# Mutations in an antibody Fv against a HigA2-like protein

The target was a HigA2-like helix-turn-helix domain-containing protein.

Target sequence: MEIISLNNLDSAGIKTKLLYIINKIVEKNAWTQAFAAEKLGIDQPKVSQIKNGKIDGFSLERLLGFLKKLDHEITITMTESQEIKSEAEKVKHEVESQ

Starting Fv, with heavy (HC) and light (LC) chains each numbered sequentially: VH: QVQLQESGPGLVKPSETLSLTCTVSGFSGRANIIHWVRQAPGKGLEWLGVIFSPDDPEYNTPFTSRLTISVDTSKNQFSLKLSSVTAADTAVYYCARSVGHGLEHWGQGTLVTVSS VL: EIVLTQSPDFQSVTPKEKVTITCRASQSVSKLLHWYQQKPDQSPKLLIKHATELVSGIPSRFSGSGSGTDFTLTINSLEAEDAATYYCQQSESSPLTFGQGTKLEIK

The two are predicted to dock like this:
């Protein structure tokens, strides 16, 4: 299971993590470049770009789609920030005291 | 051409913080995943950690309380800070780049000596 | 944590001989095993990635084999410049780990 926190990540940071995971999966399976291209639904030049870490040619949506084609389930979890909660509780206590 | 260069003070006193910078170039439009590896004199290679993006570091278990790895993406500068150092932290420190195919590019390394 | 054990720790070899270095993982690393060469006062250099894939620019006398837990680096006809320390490294799981190294010297 891979967990990616999106807090304080920009688009390039998220893509970097996804591309690392995608490369690891492809190489773990020892696929040929042709088979990887078929599996990902892209041409072989695009597979080469992924292998070389080129992130500019791929949208976040496309990288997530590759993970789904690699039989990975994607779950997005959102929780309220502890810092935001703490600040809200301070304001609430202040109002209640007055 | 991808190039990595470590820099920082060569001498650090015990109990102080070791601080190093790795400057990375030649990677326009490509992911920049940086690992830190050290090697004590005459010893083997020890993986310290990796950073994928500003808030996405991973650390080797013995170092989780003392080690901070960070990046300034505007300058492509990666930093390593190791607090509370002892003589056991004397080593050559390397930064290295990977995109999932092993550690493909290495800096030249910088020796850090911990001594009074 | 995955422990990588290399064998031998040290070997003194004659030029032109075949050299075999092994790396055994404490658990399966599939094909995610890499080999590095490190000469004195130099950074490590990646030789073999993914157990068997020779890196561009590395001489063809180097080869790698194995999958799972047992891996081999082979130098088919040793050259004098191959005197170095060799490390295996796994990237299957964090923390990434290295073998303890194998030092080759020329007789």
């Amino acid at each position: 299971m891979e967990i990616i926190s999106l807090n304080n990540l920009d688009s390039a940071g998220i893509k970097t993590k996804l591309l690392y995971i995608i490369n690891k999966i492809v190489e773990k399976n020892a696929w040929t470049q042709a088979f990887a291209a078929e599996k990902l639904g892209i041409d072989q030049p695009k597979v080469s770009q992924i292998k070389n870490g080129k992130i500019d040619g791929f949208s976040l949506e496309r990288l997530l789609g590759f993970l789904k084609k690699l039989d990975h389930e994607i779950t997005i979890t959102m929780t309220e920030s502890q810092e935001i909660k703490s600040e809200a509780e301070k304001v609430k206590h202040e109002v209640e005291s007055q | 051409q991808v190039q990595l260069q470590e820099s920082g003070p060569g001498l650090v006193k015990p109990s102080e913080t070791l601080s190093l910078t790795c400057t990375v170039s030649g990677f326009s439009g490509r992911a920049n995943i940086i690992h830190w590896v050290r090697q004590a004199p005459g010893k083997g290679l020890e993986w310290l950690g990796v950073i994928f993006s500003p808030d996405d570091p991973e650390y080797n278990t013995p170092f989780t309380s003392r080690l901070t790895i960070s990046v300034d993406t505007s300058k492509n500068q990666f930093s390593l800070k190791l607090s509370s150092v002892t003589a056991a932290d004397t080593a050559v420190y390397y930064c290295a780049r990977s995109v999932g195919h092993g550690l493909e590019h290495w800096g030249q390394g910088t020796l850090v000596t911990v001594s009074s | 944590e995955i422990v990588l054990t290399q064998s031998p720790d040290f070997q003194s070899v004659t030029p032109k001989e075949k050299v075999t270095i092994t790396c055994r993982a404490s658990q399966s690393v599939s094909k995610l095993l890499h080999w590095y060469q490190q000469k004195p006062d130099q950074s490590p250099k990646l030789l073999i990635k993914h157990a068997t894939e020779l890196v561009s620019g590395i001489p063809s006398r180097f080869s790698g084999s194995g999958s799972g837990t047992d891996f081999t680096l082979t130098i088919n006809s040793l050259e004098a410049e191959d005197a170095a320390t060799y490390y295996c490294q796994q990237s299957e799981s964090s923390p990434l780990t290295f073998g303890q190294g194998t030092k080759l010297e020329i007789k």

All structures and binding changes were computed by a model, and none was measured.

## HC p.Phe52Asn and HC p.Val99Gly

The mutations replaced HC Phe52, which lay against target Lys17 and Tyr20, and HC Val99, which touched target Gly53 and made a backbone hydrogen bond to target Asn23. The pair was predicted to diminish binding greatly, and the starting design remained the parent. No reliable pose emerged, possibly because both mutations removed nonpolar surface.

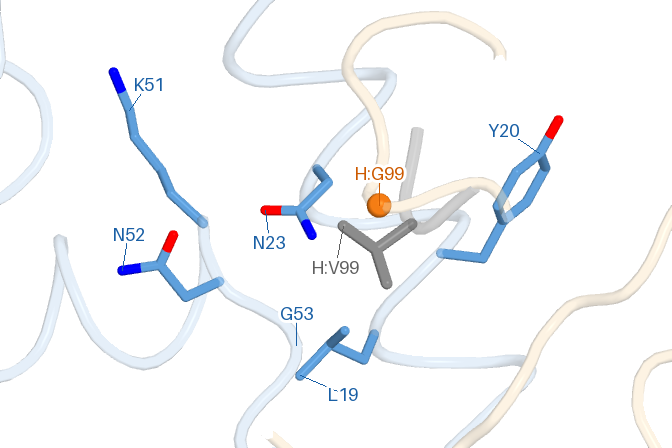
HC p.Val99Gly is overlaid on the parent's pose near target Asn23 and Gly53, with the old residue gray, the new orange and the target blue. Dashes in these pictures mark polar contacts in a single prediction; the description keeps to bonds found in a majority of the models.

## HC p.Phe52Ser

Serine replaced the HC Phe52 ring that rested on target Lys17 and Tyr20. By the model, this variant was far less likely to bind. It could not be placed confidently, suggesting that this patch needed a large side chain to cover it.

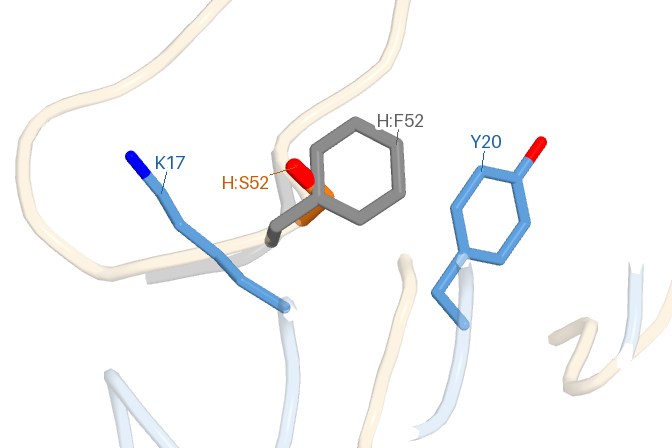
HC p.Phe52Ser is shown beside target Lys17 and Tyr20.

## HC p.Ile33Phe

HC Ile33, packed against target Thr16 and Tyr20, became phenylalanine. This was predicted to diminish binding sharply. No dependable pose was found; the rigid ring may have been too large for the space.

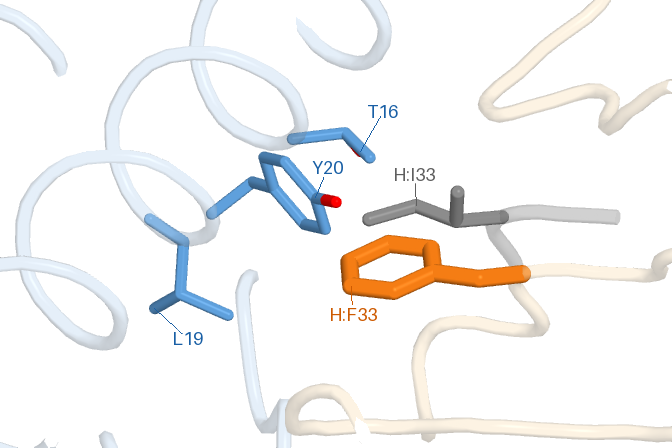
HC p.Ile33Phe appears with target Thr16, Leu19 and Tyr20.

## HC p.His101Lys and LC p.Lys31Ile

HC His101 contacted target Asn23, Glu27 and Lys51 and hydrogen-bonded to that lysine's backbone, while LC Lys31 grazed target Glu27 and Ala30. Substituting lysine and isoleucine, respectively, made the Fv less likely to bind, by the model. The pose was too uncertain for contacts to explain why.

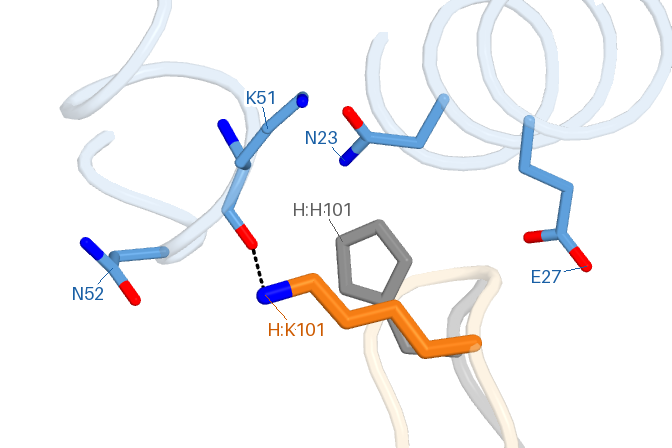
HC p.His101Lys is drawn with target Asn23, Glu27 and Lys51.

## HC p.Ala31Trp, LC p.Leu32Tyr and LC p.His50Tyr

HC Ala31 touched target Thr16 and shared a backbone hydrogen bond with target Gly53. LC Leu32 lay against target Lys24, Glu27 and Lys28, and LC His50 hydrogen-bonded to that glutamate. Large aromatics at all three positions were predicted to diminish binding severely. No credible pose resulted, perhaps through crowding.

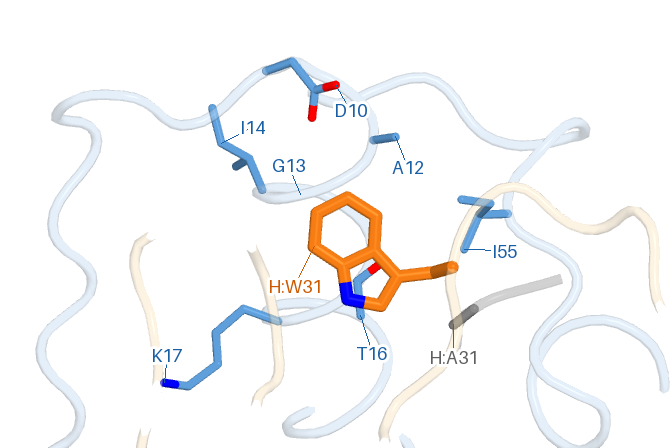
HC p.Ala31Trp is overlaid on the parent's pose near target Gly13, Thr16 and Ile55.

## HC p.Val99Trp and LC p.Lys31Phe

Tryptophan replaced HC Val99, which contacted target Asn23 and Gly53, and phenylalanine replaced LC Lys31, which scarcely reached target Glu27 and Ala30. The combination was predicted to boost binding and became the parent.

HC Trp99 spread across target Thr16, Leu19, Tyr20, Gly53 and Ile55, and LC Phe31 settled on target Ala30. Added nonpolar contact from either ring may have outweighed losses in the first HC binding loop, including the backbone bond from HC Gly29 to target Ile55.

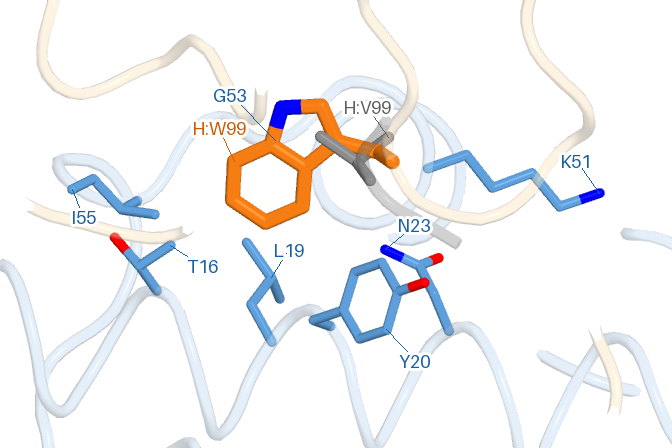
HC p.Val99Trp is shown among target Thr16, Leu19, Tyr20, Gly53 and Ile55.

## HC p.His101Leu and LC p.Ser30Glu

In this parent, HC His101 hydrogen-bonded to target Glu27 and the target Lys51 backbone, and LC Ser30 brushed target Lys28. With leucine and glutamate in their places, binding was less likely, by the model. LC Glu30 packed against target Lys28, but HC Leu101 touched only target Glu27. Losing the histidine's hydrogen bonds was a plausible cost.

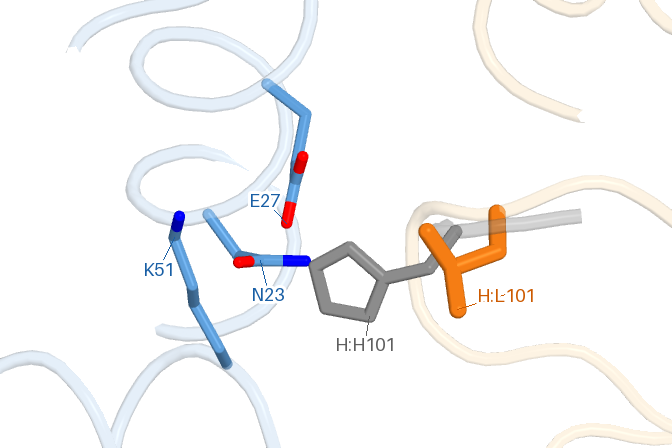
HC p.His101Leu appears beside target Asn23, Glu27 and Lys51.

## LC p.Ser30Glu

LC Ser30, in marginal contact with target Lys28, was mutated to glutamate alone. Predicted binding was essentially unchanged, and the parent was retained. The glutamate lay against target Lys28 without forming a salt bridge. This pointed to HC p.His101Leu as the source of the preceding loss.

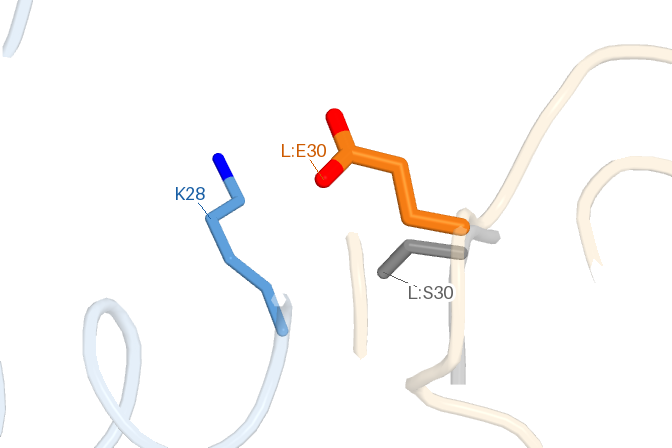
LC p.Ser30Glu is shown with target Lys28.

## HC p.Phe52Met, HC p.Asp55Ala and LC p.Leu32Trp

This variant altered HC Phe52 (on target Lys17 and Tyr20), HC Asp55 (on target Asn8) and LC Leu32 (on target Lys24, Glu27 and Lys28). Together the mutations were predicted to diminish binding. HC Met52 and HC Ala55 kept the earlier partners, whereas LC Trp32 held only target Lys28. The tryptophan may have fitted the helix poorly, although its effect was not isolated.

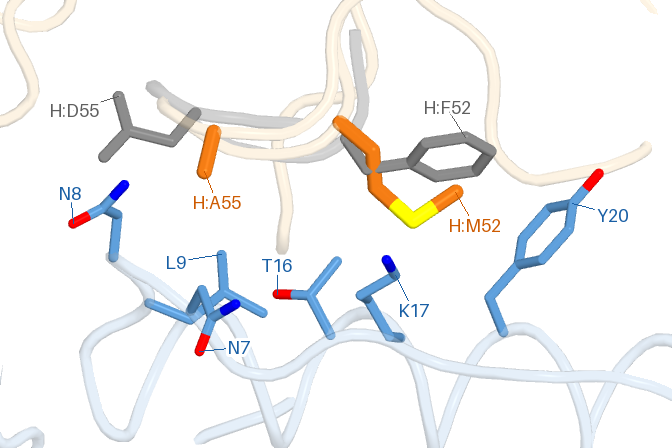
HC p.Phe52Met and HC p.Asp55Ala are drawn with target Asn8, Thr16, Lys17 and Tyr20.

## HC p.Arg30Gln

Glutamine replaced HC Arg30, which formed a salt bridge with target Asp10 in the parent. By the model, the variant was more likely to bind, and it was carried forward. HC Gln30 lay against target Asn52 and Lys54, and HC Ala31 regained its backbone bond to target Gly53. A neutral amide probably suited this lysine-bearing stretch better than a positive charge.

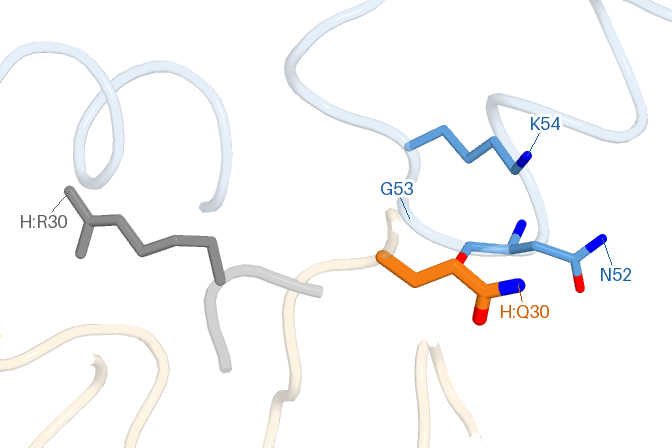
HC p.Arg30Gln is shown near target Asn52, Gly53 and Lys54, with the earlier binder overlaid on the new pose.

## HC p.Ala31Ser and LC p.Phe31Lys

HC Ala31, which bonded to target Gly53 and touched target Ile55, became serine, while LC Phe31, on target Ala30, reverted to lysine. The model predicted diminished binding. Both new residues made only glancing contact, suggesting that one or both sites preferred a nonpolar side chain.

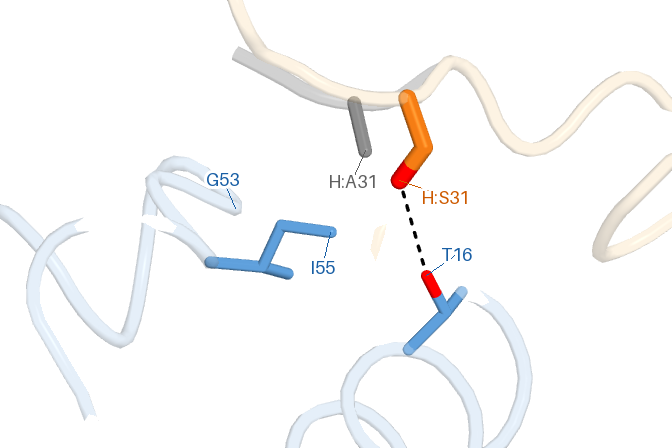
HC p.Ala31Ser appears with target Thr16, Gly53 and Ile55.

## HC p.Asp56Leu

Leucine replaced HC Asp56, which touched target Leu9 and formed a salt bridge with target Lys17. This left the Fv less likely to bind, by the model. HC Leu56 contacted target Gly13, Ile14 and Lys17, but that packing apparently could not make up for the lost charge pair and several neighboring contacts.

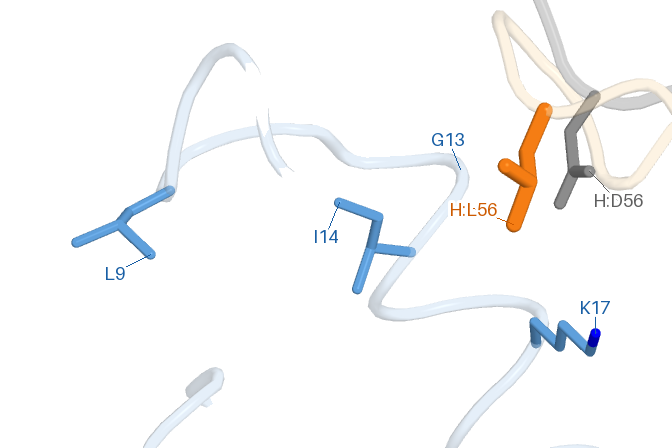
HC p.Asp56Leu is shown among target Leu9, Gly13, Ile14 and Lys17.

## HC p.Ser53His and HC p.Gly100Lys

HC Ser53 skimmed target Leu9 and Gly13, and HC Gly100 lay just within reach of target Tyr20 and Glu27. Changing them to histidine and lysine was predicted to diminish binding greatly. The complex had no trustworthy pose; one or both sites may have lacked room for a larger residue.

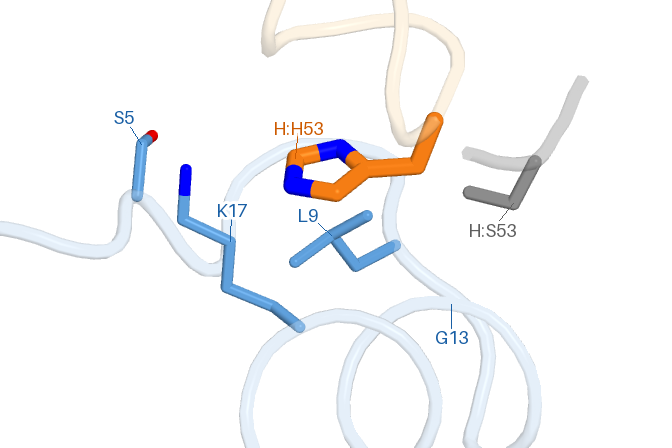
HC p.Ser53His is drawn beside target Leu9, Gly13 and Lys17.

## HC p.Ser53Gly, HC p.Ser98Gly and HC p.His101Phe

Glycines replaced HC Ser53, lightly touching target Leu9 and Gly13, and HC Ser98, grazing target Tyr20. Phenylalanine replaced HC His101, the hydrogen-bond partner of target Glu27 and Lys51. The variant was less likely to bind, by the model.

HC Phe101 packed along target Tyr20, Asn23, Lys24 and Glu27 but made neither bond, which may explain the loss. The glycines offered little contact and could also have loosened their loops.

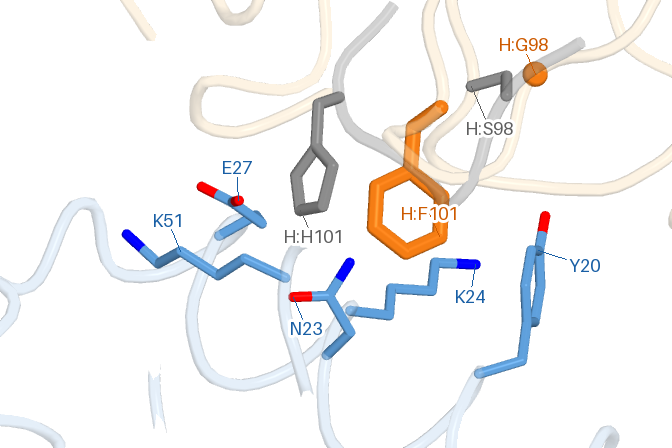
HC p.His101Phe and HC p.Ser98Gly appear with target Tyr20, Asn23, Lys24 and Glu27.

## HC p.Ile33Asp and HC p.His101Ile

HC Ile33, on target Thr16 and Tyr20, became aspartate, and HC His101, on target Asn23, Glu27 and Lys51, became isoleucine. Binding was far less likely, by the model, and no convincing pose was obtained. A charge in a packing site and a nonpolar group in a polar site were both plausible penalties.

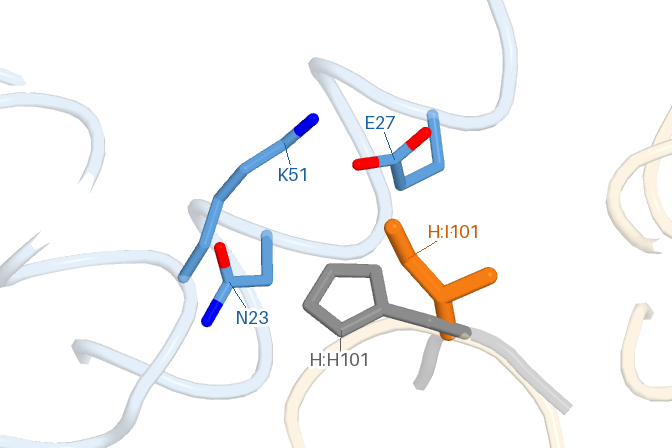
HC p.His101Ile is overlaid on the parent's pose near target Asn23, Glu27 and Lys51.

## HC p.Asp55Asn, HC p.Trp99Val and HC p.His101Gln

HC Asp55 touched target Asn8; HC Trp99 covered target Thr16, Leu19, Tyr20, Asn52, Gly53 and Ile55; and HC His101 bonded to target Glu27 and Lys51. Replacing them with asparagine, valine and glutamine was predicted to boost binding, and this variant became the parent.

HC Asn55 gained a hydrogen bond to the target Asn8 backbone, plausibly because an amide can donate one whereas a carboxylate cannot. HC Gln101 lay along target Tyr20, Lys24 and Glu27, bonding to the glutamate through its own backbone. These gains apparently outweighed the smaller reach of HC Val99, which touched only target Asn52, and the loss of a salt bridge between HC Glu58 and target Lys17. No single mutation could be credited.

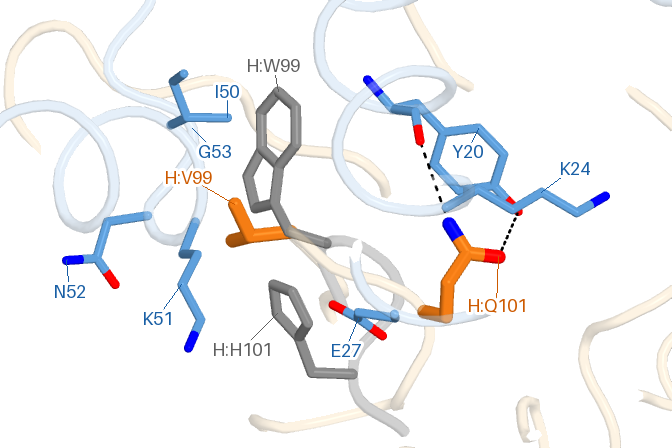
HC p.Trp99Val and HC p.His101Gln are shown with target Tyr20, Lys24, Glu27 and Asn52.

## HC p.Gly29Ile and HC p.Asp56Glu

Isoleucine replaced HC Gly29, whose backbone again bonded to that of target Ile55, and glutamate replaced HC Asp56, which contacted target Leu9 and Lys17. The pair was predicted to diminish binding and was not kept.

HC Glu56 preserved the salt bridge to target Lys17, but HC Ile29 had no stable contact, and the bonds to target Gly53 and Asn8 disappeared. The larger side chains may have shifted their loops.

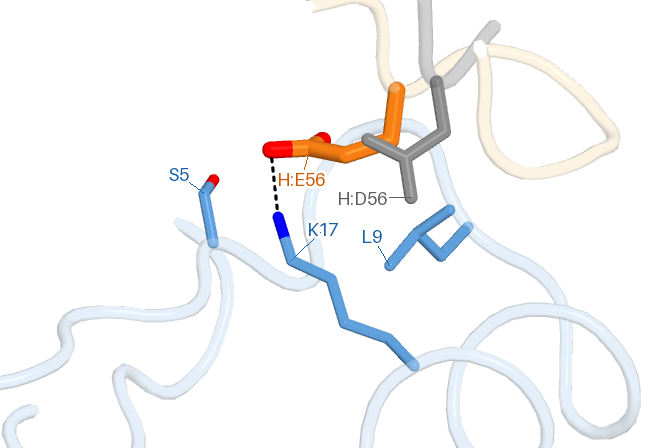
HC p.Asp56Glu appears beside target Ser5, Leu9 and Lys17.

## HC p.Arg30Gln, HC p.Asp55Asn, HC p.His101Gln and LC p.Lys31Phe

The best design carried these four mutations. By the model, it was far more likely to bind than the starting Fv, and its interface was predicted with moderate confidence.

Final Fv: VH: QVQLQESGPGLVKPSETLSLTCTVSGFSGQANIIHWVRQAPGKGLEWLGVIFSPNDPEYNTPFTSRLTISVDTSKNQFSLKLSSVTAADTAVYYCARSVGQGLEHWGQGTLVTVSS VL: EIVLTQSPDFQSVTPKEKVTITCRASQSVSFLLHWYQQKPDQSPKLLIKHATELVSGIPSRFSGSGSGTDFTLTINSLEAEDAATYYCQQSESSPLTFGQGTKLEIK

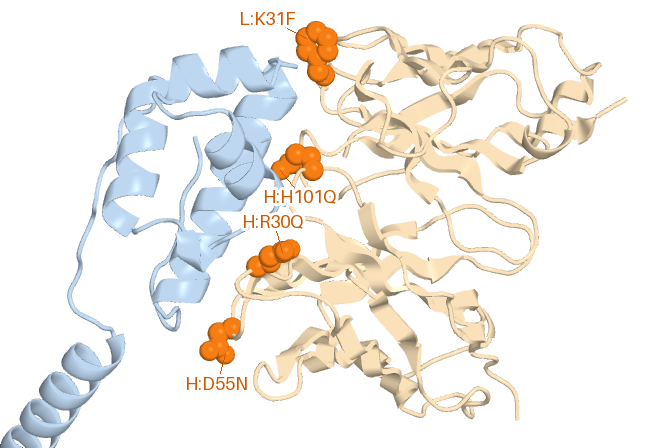
The final complex is shown with the target pale blue, the binder pale orange and the side chains that differ from the start as orange spheres.

The predictions favored a nonpolar center, with HC Ile33 and HC Phe52 covering target Thr16, Lys17 and Tyr20, and with LC Phe31 and LC Leu32 on the stretch from target Lys24 to Ala30. Acidic residues met the lysines: HC Asp56 paired with target Lys17, and LC Glu92, never varied, with target Lys28. Neutral amides suited HC positions 30, 55 and 101, although only the first was tested alone. Small HC Gly29 and HC Ala31 supplied backbone bonds to target Ile55 and Gly53, while HC position 99 accommodated valine or tryptophan.

The predictions most clearly disfavored serine at HC 52, phenylalanine at HC 33 and leucine at HC 56. Less directly, combined mutations argued against lysine or nonpolar residues at HC 101, and against added bulk at LC 32 or at HC 29, 31, 53 and 100.